The target is a cyclophilin-like domain-containing protein from Staphylococcus.

Target sequence: MTHISLTIQDKTYDATLYDNPTTHQLSTLLPLTITMNELHGNEKYHTLDTTLPTNAEAVRTIKTGDFMLYGDNTLVLFYQDFSTPYTYTKLGKLNDTTDLENLLGHGNVTITISKAE

The site combines strands bearing leucine, valine, tyrosines and a glutamate with loops bearing histidine, proline, polar residues and more aromatic rings. The binder is an antibody Fv, numbered sequentially along each chain.

Starting design: VH: EVQLVESGGGLVQPGGSLRLSCATSGYTSDNYITHWVRQAPGKGLEWVASISTGNGATNYNQRFKGRFTISLDKSKRTAYLQMNSLRAEDTAVYYCASSRGTPLDYWGQGTLVTVSS VL: DIQMTQSPSSLSASVGDRVTITCRASQSLIDAYHVSLHWYQQKPGKAPKVLISYASFLESGVPSRFSGSGSGTDFTLTISSLQPEDFATYYCQHYNQDSVTFGQGTKVEIK

Backbone model:
Amino acid sequence: MTHISLTIQDKTYDATLYDNPTTHQLSTLLPLTITMNELHGNEKYHTLDTTLPTNAEAVRTIKTGDFMLYGDNTLVLFYQDFSTPYTYTKLGKLNDTTDLENLLGHGNVTITISKAE
Amino acid sequence: EVQLVESGGGLVQPGGSLRLSCATSGYTSDNYITHWVRQAPGKGLEWVASISTGNGATNYNQRFKGRFTISLDKSKRTAYLQMNSLRAEDTAVYYCASSRGTPLDYWGQGTLVTVSS
Amino acid sequence: DIQMTQSPSSLSASVGDRVTITCRASQSLIDAYHVSLHWYQQKPGKAPKVLISYASFLESGVPSRFSGSGSGTDFTLTISSLQPEDFATYYCQHYNQDSVTFGQGTKVEIK
């Protein structure tokens, strides 16, 4: 498992990447500074210029801080708890989601993803 | 179980005011959206307003020209619809409903508002 | 604003008939990768309930004779073999970040 950091403005969240082919390839792209788009008050997403390996599954229940891949190129950071019929490849999760929704806000947000340490 | 219970409906004269309440129970977190949806006798569903329990954001159907105000008391898990300058065409059953994704998953049984002189 | 038009506004059908109801949006309902078009059933004197979410996903406890399809602007709700308890009014619904829009409804009556 790889520990990563998500930095939003001046706050850094610690996150854990699961150990799978998708996260191994994603790790080769770090650090990433990306603008994530707002979707439905539930999540931020960003479509990569490249594709990643996929193992999409029906996750059913989303938890705040879940980090996933939709399709083969769309990174998704969730900031609400809800049920979904969509399938995702699991990437990881934020270890502490305190103030996450307030910090992300309603609009697009710039996030830097980097290896921790 | 998630349950929504509306109250505060009744008979009111044109130009009058009324405040509806929607008490919510059964959610394990405060990350949901409460909606008001009305239905005039023999007519279809019409969305009125929404409020996010998570960040307090409100949205309104423009047809009500600012006459209606949605608000939230988080400590009571109760949303309110303040209706002012009521007209005969506001006569309807008023439902509260809630969502965590984009479908309105849970509905109350509705409260009747009759605007008549 | 997105307009939602259902067809037909009403229909009469017999038990066992295949029933198709359409919902047309004035613009595409795809937002990123979501299709936020949902179908509701409402029986007289009762609150609506969601049958199908995200165009095609059957909600828990809903009979398999109900199905949804479509994308973009054109969506359908199908009842493959109409049952007595299916006589109701059906609504499509779209949720934009800022607003909720319902179709005008389709009343399904027994012939």

All structures here are computed, and every effect on binding is a prediction drawn from them, not a measurement. Each round is compared with the baseline, the best design up to that point.

Problem: In round 1, what happens on changing light-chain Ala32 to Gly in CDR-L1?

Solution: Computed binding goes down. The alanine methyl group rests against target Leu39 and Tyr45, and glycine removes it. The variant cannot be placed reliably on the target, so lost packing is only a possible explanation.

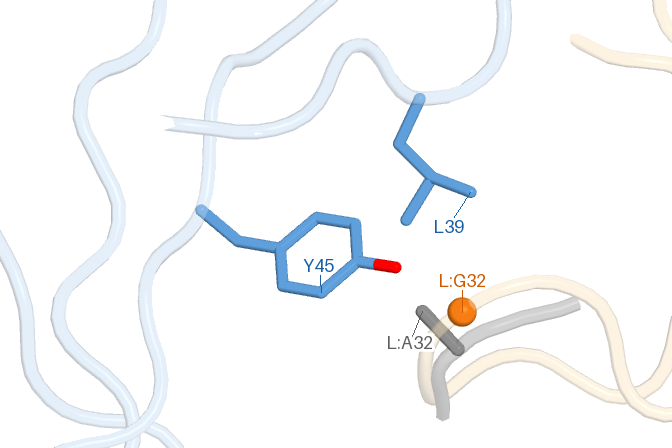
Light-chain Ala32 to Gly, with the old residue in gray, the new one in orange, and target Leu39 and Tyr45 in blue. Dashes in these pictures mark polar contacts in a single prediction; some don't hold up in repeat predictions, and the text doesn't count them.

Problem: Round 2 changes light-chain Tyr54 to Gln in CDR-L2. How does the design fare?

Solution: The predicted effect is negative. Tyrosine lies against target Pro85 and Tyr86, two rings that suit an aromatic partner. Flexible, polar glutamine probably covers them less well, although its own contacts are uncertain.

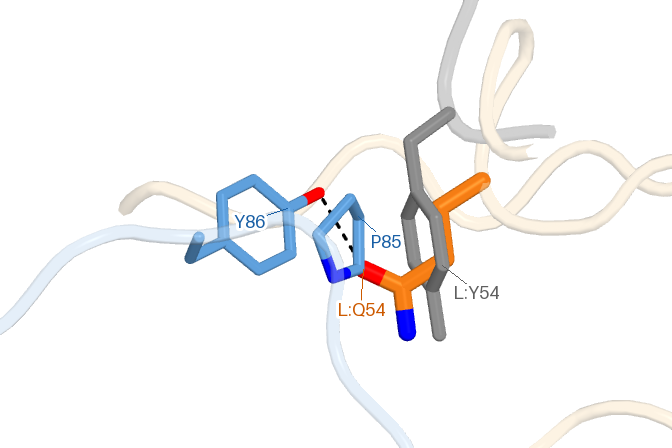
Light-chain Tyr54 to Gln, beside target Pro85 and Tyr86.

Problem: What about light-chain Tyr54 to Thr, in round 3?

Solution: Computed binding goes down sharply. Short, branched threonine offers target Pro85 and Tyr86 much less surface than tyrosine does. That may matter in this baseline, but no dependable structure emerges to confirm it.

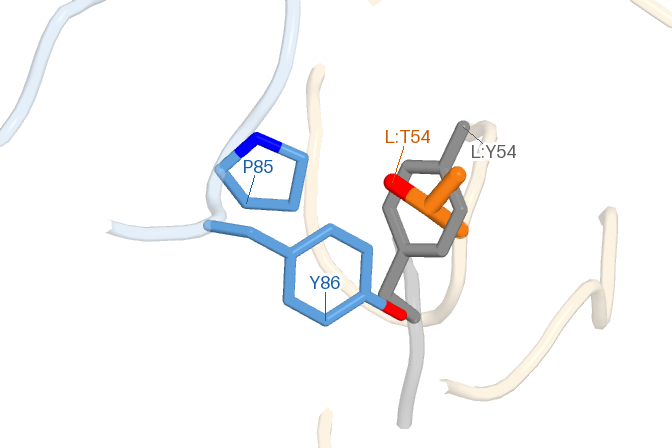
Light-chain Tyr54 to Thr, with target Pro85 and Tyr86.

Problem: Round 4 takes heavy-chain Leu104 to Phe in CDR-H3. What follows?

Solution: Computed binding is about the same, and leucine stays. Neither side chain makes lasting contact with the target. Elsewhere, heavy-chain Asn31 gains a hydrogen bond to target Thr64, heavy-chain Asn55 meets target Glu101, and light-chain Tyr95 meets target His40, while light-chain His34 loses its hydrogen bond to that histidine. These indirect shifts may offset one another.

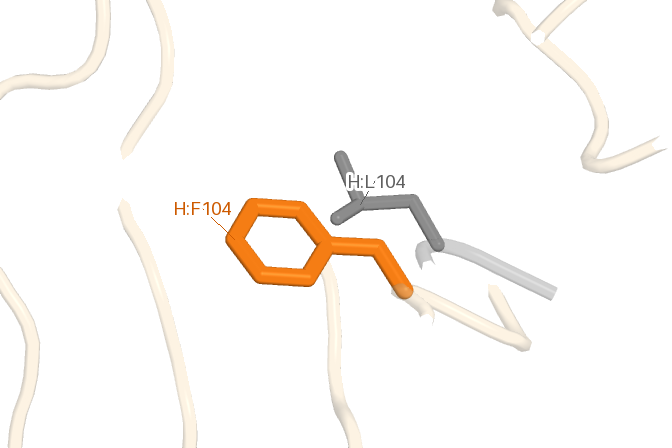
Heavy-chain Leu104 to Phe, with no target residue near enough to draw.

Problem: Round 5 combines heavy-chain Asn55 to Asp with light-chain Asn96 to His and Gln97 to Lys. What is the result?

Solution: Together they have a negative predicted effect. In CDR-H2, aspartate preserves asparagine's hydrogen bond to target His106 but brings a negative charge close to target Glu101. In CDR-L3, lysine gives up glutamine's hydrogen bond to the backbone of target Glu38, and position 96 has no stable contact either way. Light-chain Tyr33 also loses its hydrogen bond to target Tyr88. Repulsion and lost bonds are both plausible causes, but no single substitution can be blamed.

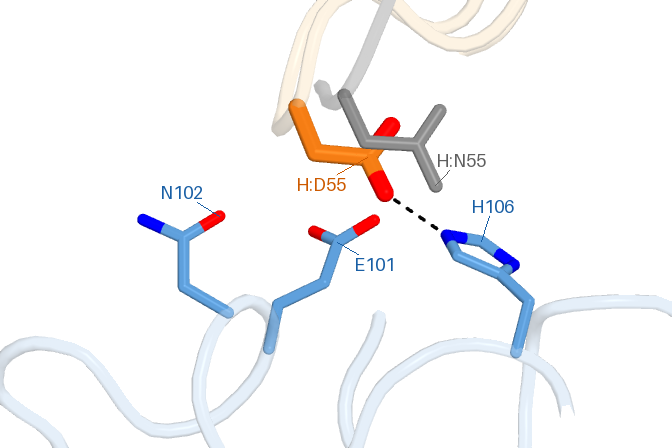
Heavy-chain Asn55 to Asp, near target Glu101, Asn102 and His106.

Problem: How does the design respond in round 6 to changing heavy-chain Ser52 to Arg in CDR-H2?

Solution: Computed binding goes up, and this design becomes the baseline. Serine has no consistent contact with the target. The much longer arginine lies against target Gly41, hydrogen-bonds to its backbone and forms a salt bridge with target Glu101. Light-chain Tyr95 also settles against target His40. Reach and a complementary charge probably account for the gain.

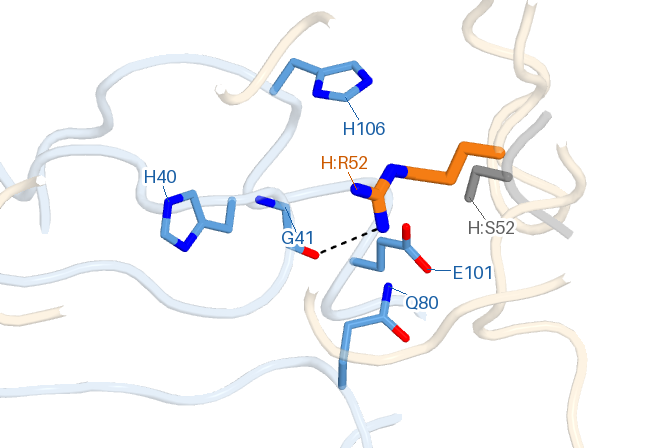
Heavy-chain Ser52 to Arg, among target His40, Gly41, Gln80, Glu101 and His106.

Problem: Round 7 turns heavy-chain Gly101 to Thr in CDR-H3. What does that do?

Solution: The predicted effect is negative. Glycine only grazes target Asn42 and Phe82, whereas threonine presses against target His40 and Phe82. However, heavy-chain Arg52 loses its salt bridge, light-chain Asp31 leaves target Leu39, and light-chain Tyr95 leaves target His40. These losses seem to outweigh the contacts gained here and nearby.

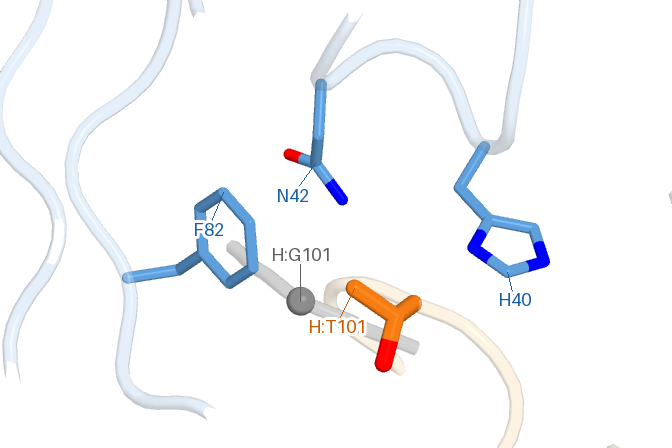
Heavy-chain Gly101 to Thr, with target His40, Asn42 and Phe82.

Problem: What comes of round 8, which joins heavy-chain Arg52 to Asn with light-chain Tyr54 to Gln and Phe57 to Ala?

Solution: Computed binding goes down by a large margin, and the antibody sits differently on the target. Asparagine lacks arginine's links to target Gly41 and Glu101, merely brushing target Ala58 and Arg60. Glutamine meets target Tyr70 instead of Pro85 and Tyr86, and alanine loses phenylalanine's contact with that proline. Removing supports from both chains at once may be what unsettles the arrangement.

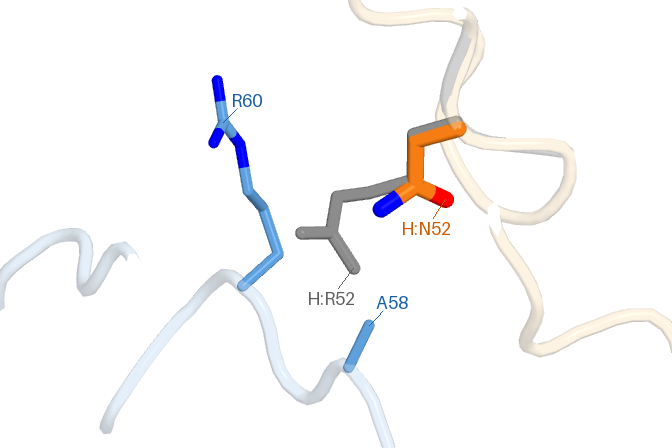
Heavy-chain Arg52 to Asn near target Ala58 and Arg60, with the old binder superimposed on the new pose.

Problem: Round 9 brings heavy-chain Gly54 to Leu and Thr102 to Ile, plus light-chain Asp31 to Asn. Which way does the prediction move?

Solution: Computed binding goes down. In CDR-H2, leucine rests on target Glu101 and Asn102, where glycine hardly reaches the glutamate. In CDR-H3, isoleucine keeps threonine's contact with target His40. In CDR-L1, asparagine loses both aspartate's packing against target Leu39 and its hydrogen bond to target His40. That loss, or a greasy leucine beside polar residues, could be responsible, but the round does not separate them.

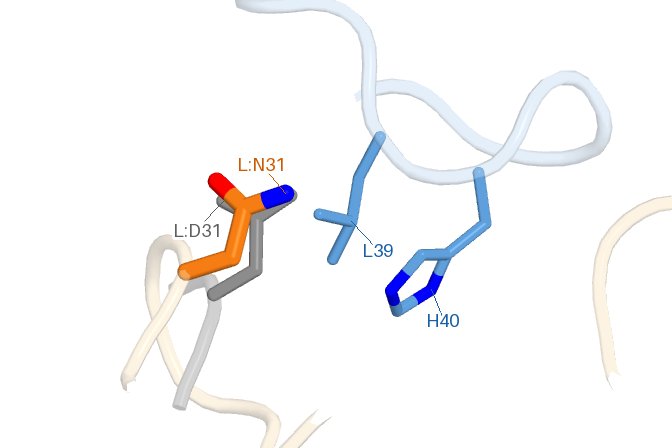
Light-chain Asp31 to Asn, beside target Leu39 and His40.

Problem: In round 10, what is the effect of light-chain Tyr33 to Ile, Tyr54 to Phe and Phe57 to Met?

Solution: The predicted effect is negative. Light-chain Tyr33 nestles among target Leu39, Tyr70, Val76 and Tyr88 and hydrogen-bonds to target Glu43 and Tyr88. Isoleucine still fits against target Leu39, Tyr45, Tyr70 and Thr74, and its backbone bonds to target Tyr70, but it has no hydroxyl to maintain the original hydrogen bonds.

Both new CDR-L2 residues remain on target Pro85, while light-chain Asp31 and Ala32 come away from target Leu39. Losing the pairing of ring and hydroxyl at light-chain position 33 is a reasonable explanation, though it is not tested alone.

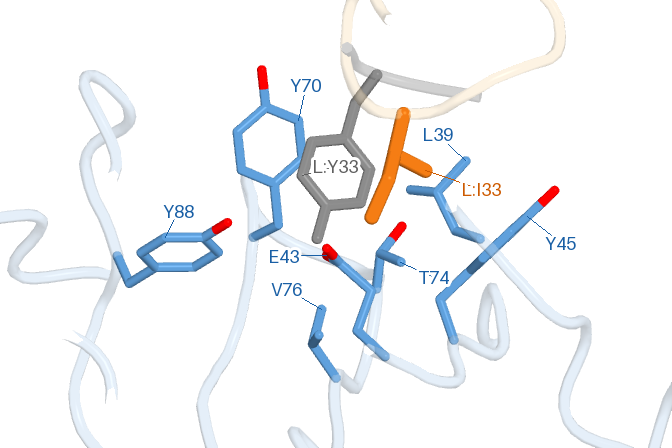
Light-chain Tyr33 to Ile, among target Leu39, Glu43, Tyr45, Tyr70, Thr74, Val76 and Tyr88.

Problem: Round 11 changes light-chain His34 to Lys in CDR-L1. How does it compare?

Solution: The predicted effect is positive, and lysine joins heavy-chain Arg52 in the baseline. Like histidine, it lies along target Leu39, His40 and Tyr86. It trades histidine's hydrogen bonds to target His40 and Glu43 for a salt bridge with that glutamate. Lysine seems to suit this spot because its hydrocarbon stem preserves the packing while its tip supplies a full positive charge.

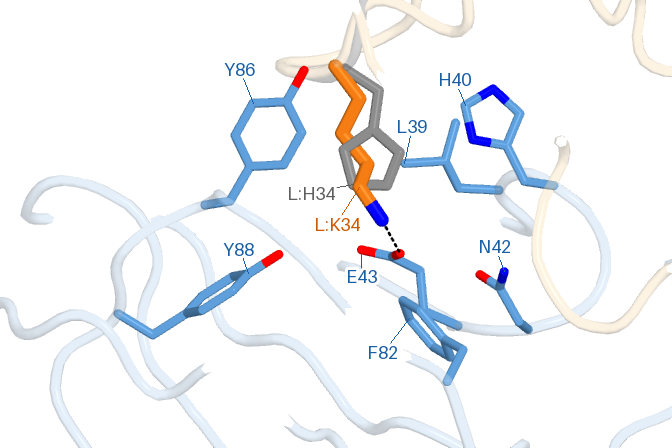
Light-chain His34 to Lys, with target residues including Leu39, His40, Glu43 and Tyr86.

Problem: What does round 12 show for heavy-chain Gly101 to Tyr?

Solution: Computed binding goes down. Tyrosine spreads over target Gly41, Asn42, Gln80 and Phe82, far more than glycine reaches. Heavy-chain Arg52 loses its hold on target Gly41, while light-chain Ser36 gains a hydrogen bond to target His40. The contacts do not clearly explain the decline.

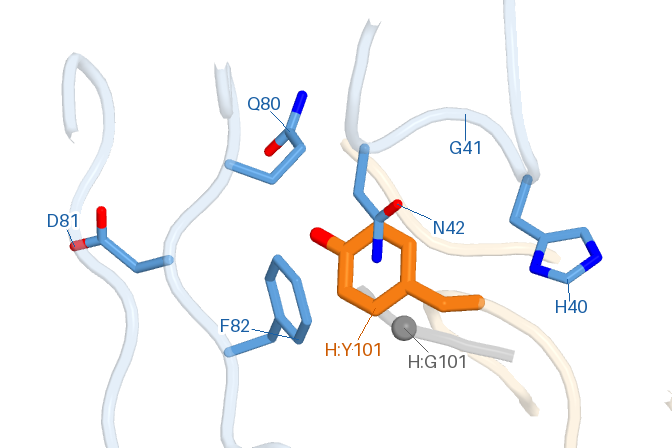
Heavy-chain Gly101 to Tyr, with target residues including Gly41, Asn42, Gln80 and Phe82.

Problem: Round 13 switches heavy-chain Arg100 to Asp in CDR-H3. What happens?

Solution: The predicted effect is roughly neutral, so arginine is retained. Its salt bridge with target Asp81 disappears, but aspartate leans on target Phe82 and hydrogen-bonds to the backbone of target Ser83. This target loop apparently offers alternative contacts, which may be why a charge reversal is tolerated.

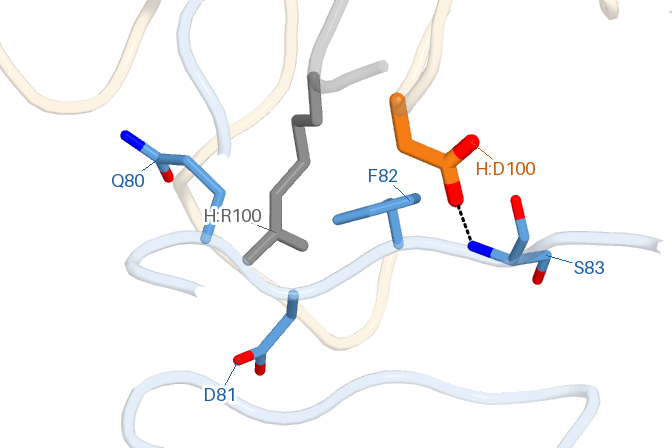
Heavy-chain Arg100 to Asp, alongside target Gln80, Asp81, Phe82 and Ser83.

Problem: How does round 14 turn out, with heavy-chain Asn55 to Leu and Arg100 to Tyr, and light-chain Tyr54 to Thr?

Solution: Computed binding holds about level, and the baseline stands. Heavy-chain position 55 remains marginal, skimming target Glu101 instead of His106. The new tyrosine replaces arginine's salt bridge with packing against target Asp81 and Phe82 and a backbone-to-backbone hydrogen bond with target Ser83.

Threonine here keeps contact with target Pro85 and Tyr86. Given its large predicted cost in round 3, the accompanying substitutions or the newer baseline may be compensating.

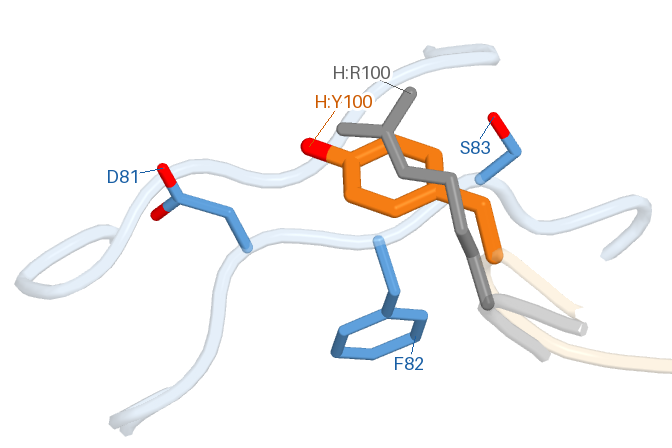
Heavy-chain Arg100 to Tyr near target Asp81, Phe82 and Ser83, with the old binder superimposed on the new pose.

Problem: Round 15 applies light-chain Ala32 to Gly to the current baseline. What is the outcome?

Solution: Computed binding goes up, and glycine is carried forward. It has only glancing contact with target Leu39 and Tyr45, where alanine sits snugly, but neighboring light-chain Tyr33 now reaches target Tyr45. Light-chain Ser36 gains a hydrogen bond to target His40, although heavy-chain Arg52 lets go of target Gly41.

The same substitution has a negative predicted effect in round 1. Perhaps glycine's flexibility lets the loop settle usefully only once light-chain Lys34, heavy-chain Arg52 or both are present.

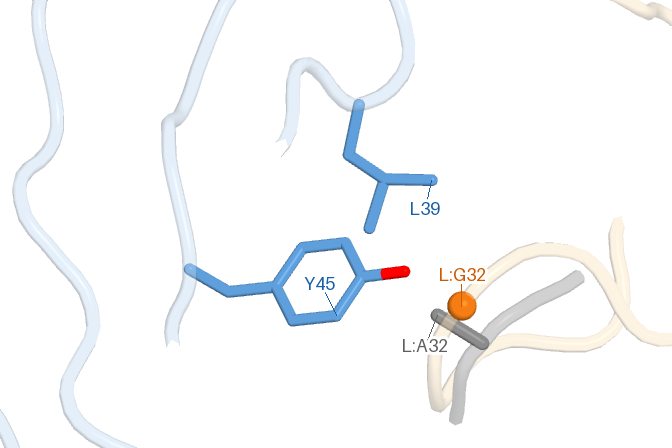
Light-chain Ala32 to Gly, next to target Leu39 and Tyr45.

Problem: In round 16, what follows from heavy-chain Ala57 to Asn in CDR-H2?

Solution: Computed binding is essentially unchanged, and alanine stays. Alanine has no persistent contact and asparagine only skims target His106, so the position seems too peripheral for this substitution to matter.

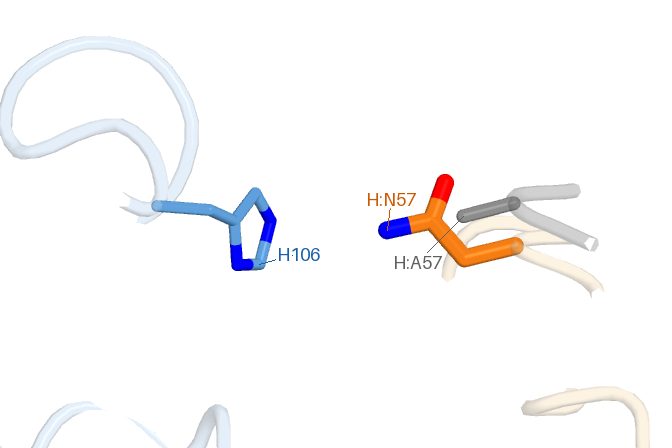
Heavy-chain Ala57 to Asn, near target His106.

Problem: Round 17 combines heavy-chain Gly54 to Ser, Ser99 to Asn and Gly101 to Phe. How does the design fare?

Solution: The predicted effect is positive, and all three enter the baseline. Heavy-chain positions 54 and 99 have no sustained target contact before or after. Phenylalanine covers target Asn42, Gln80 and Phe82, a patch that glycine scarcely reaches. Light-chain Gln97 takes up contact with target His40 as heavy-chain Thr102 loses it, and heavy-chain Arg100 comes off target Phe82.

The new ring is a tempting explanation, yet tyrosine covers much the same patch in round 12 and lowers computed binding. The difference could lie in the absent hydroxyl, the companion substitutions or the changed baseline.

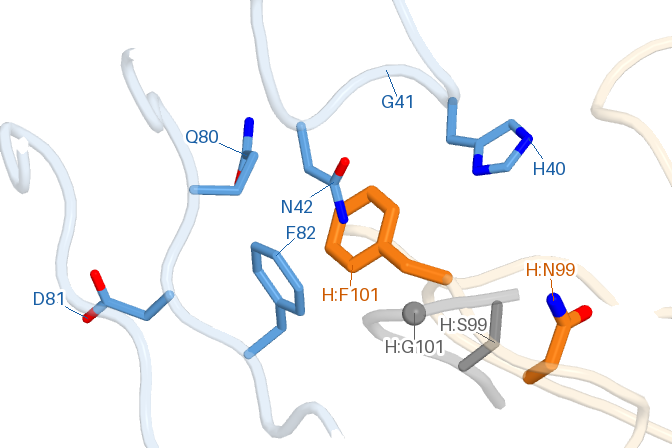
Heavy-chain Gly101 to Phe and Ser99 to Asn, with target residues including Asn42, Gln80 and Phe82.

The round 17 design is the best overall, with computed binding far above the start and a confidently modeled interface. It carries heavy-chain Ser52 to Arg, Gly54 to Ser, Ser99 to Asn and Gly101 to Phe, together with light-chain Ala32 to Gly and His34 to Lys.

Final design: VH: EVQLVESGGGLVQPGGSLRLSCATSGYTSDNYITHWVRQAPGKGLEWVASIRTSNGATNYNQRFKGRFTISLDKSKRTAYLQMNSLRAEDTAVYYCASNRFTPLDYWGQGTLVTVSS VL: DIQMTQSPSSLSASVGDRVTITCRASQSLIDGYKVSLHWYQQKPGKAPKVLISYASFLESGVPSRFSGSGSGTDFTLTISSLQPEDFATYYCQHYNQDSVTFGQGTKVEIK

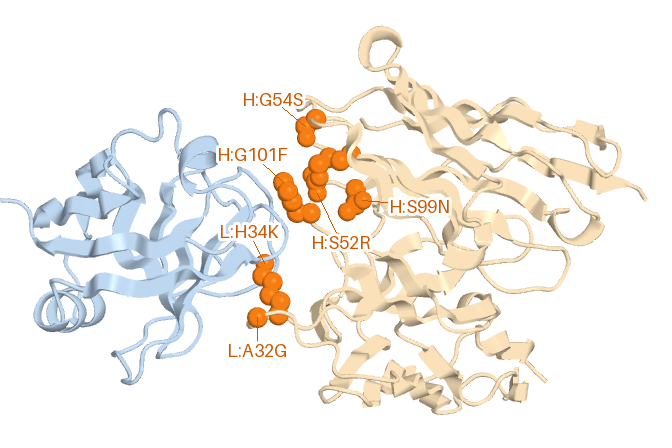
The whole final complex, with the target in pale blue, the binder in pale orange and the side chains that differ from the start as orange spheres.

What does this target want from a binder? The predictions favor an interface centered on CDR-L1. Light-chain position 33 suits a tyrosine that fits among target Leu39, Tyr45, Tyr70 and Val76 while hydrogen-bonding to target Glu43 and Tyr88. Light-chain position 34 suits a lysine that pairs with the same glutamate. Around them, light-chain Asp31 bonds to target His40 and the backbone of light-chain Val35 bonds to target Tyr86. Aromatic rings at light-chain positions 54 and 57 are the best-supported cover for target Pro85 and Tyr86.

On the heavy chain, the predictions favor arginine at position 52, although its early contacts do not persist in the final model. They also favor phenylalanine at position 101, at least alongside heavy-chain Ser54 and Asn99. Heavy-chain position 100 accepts quite different side chains, each keeping contact with the target loop from Asp81 to Ser83.

The predictions argue against glutamine or threonine alone at light-chain position 54, and against threonine or tyrosine alone at heavy-chain position 101. Combined substitutions also cast doubt on removing light-chain Tyr33 or Asp31, and on placing an acid near target Glu101. Glycine at light-chain position 32 is favored only in the later baseline, so it should be judged together with the residues that accompany it.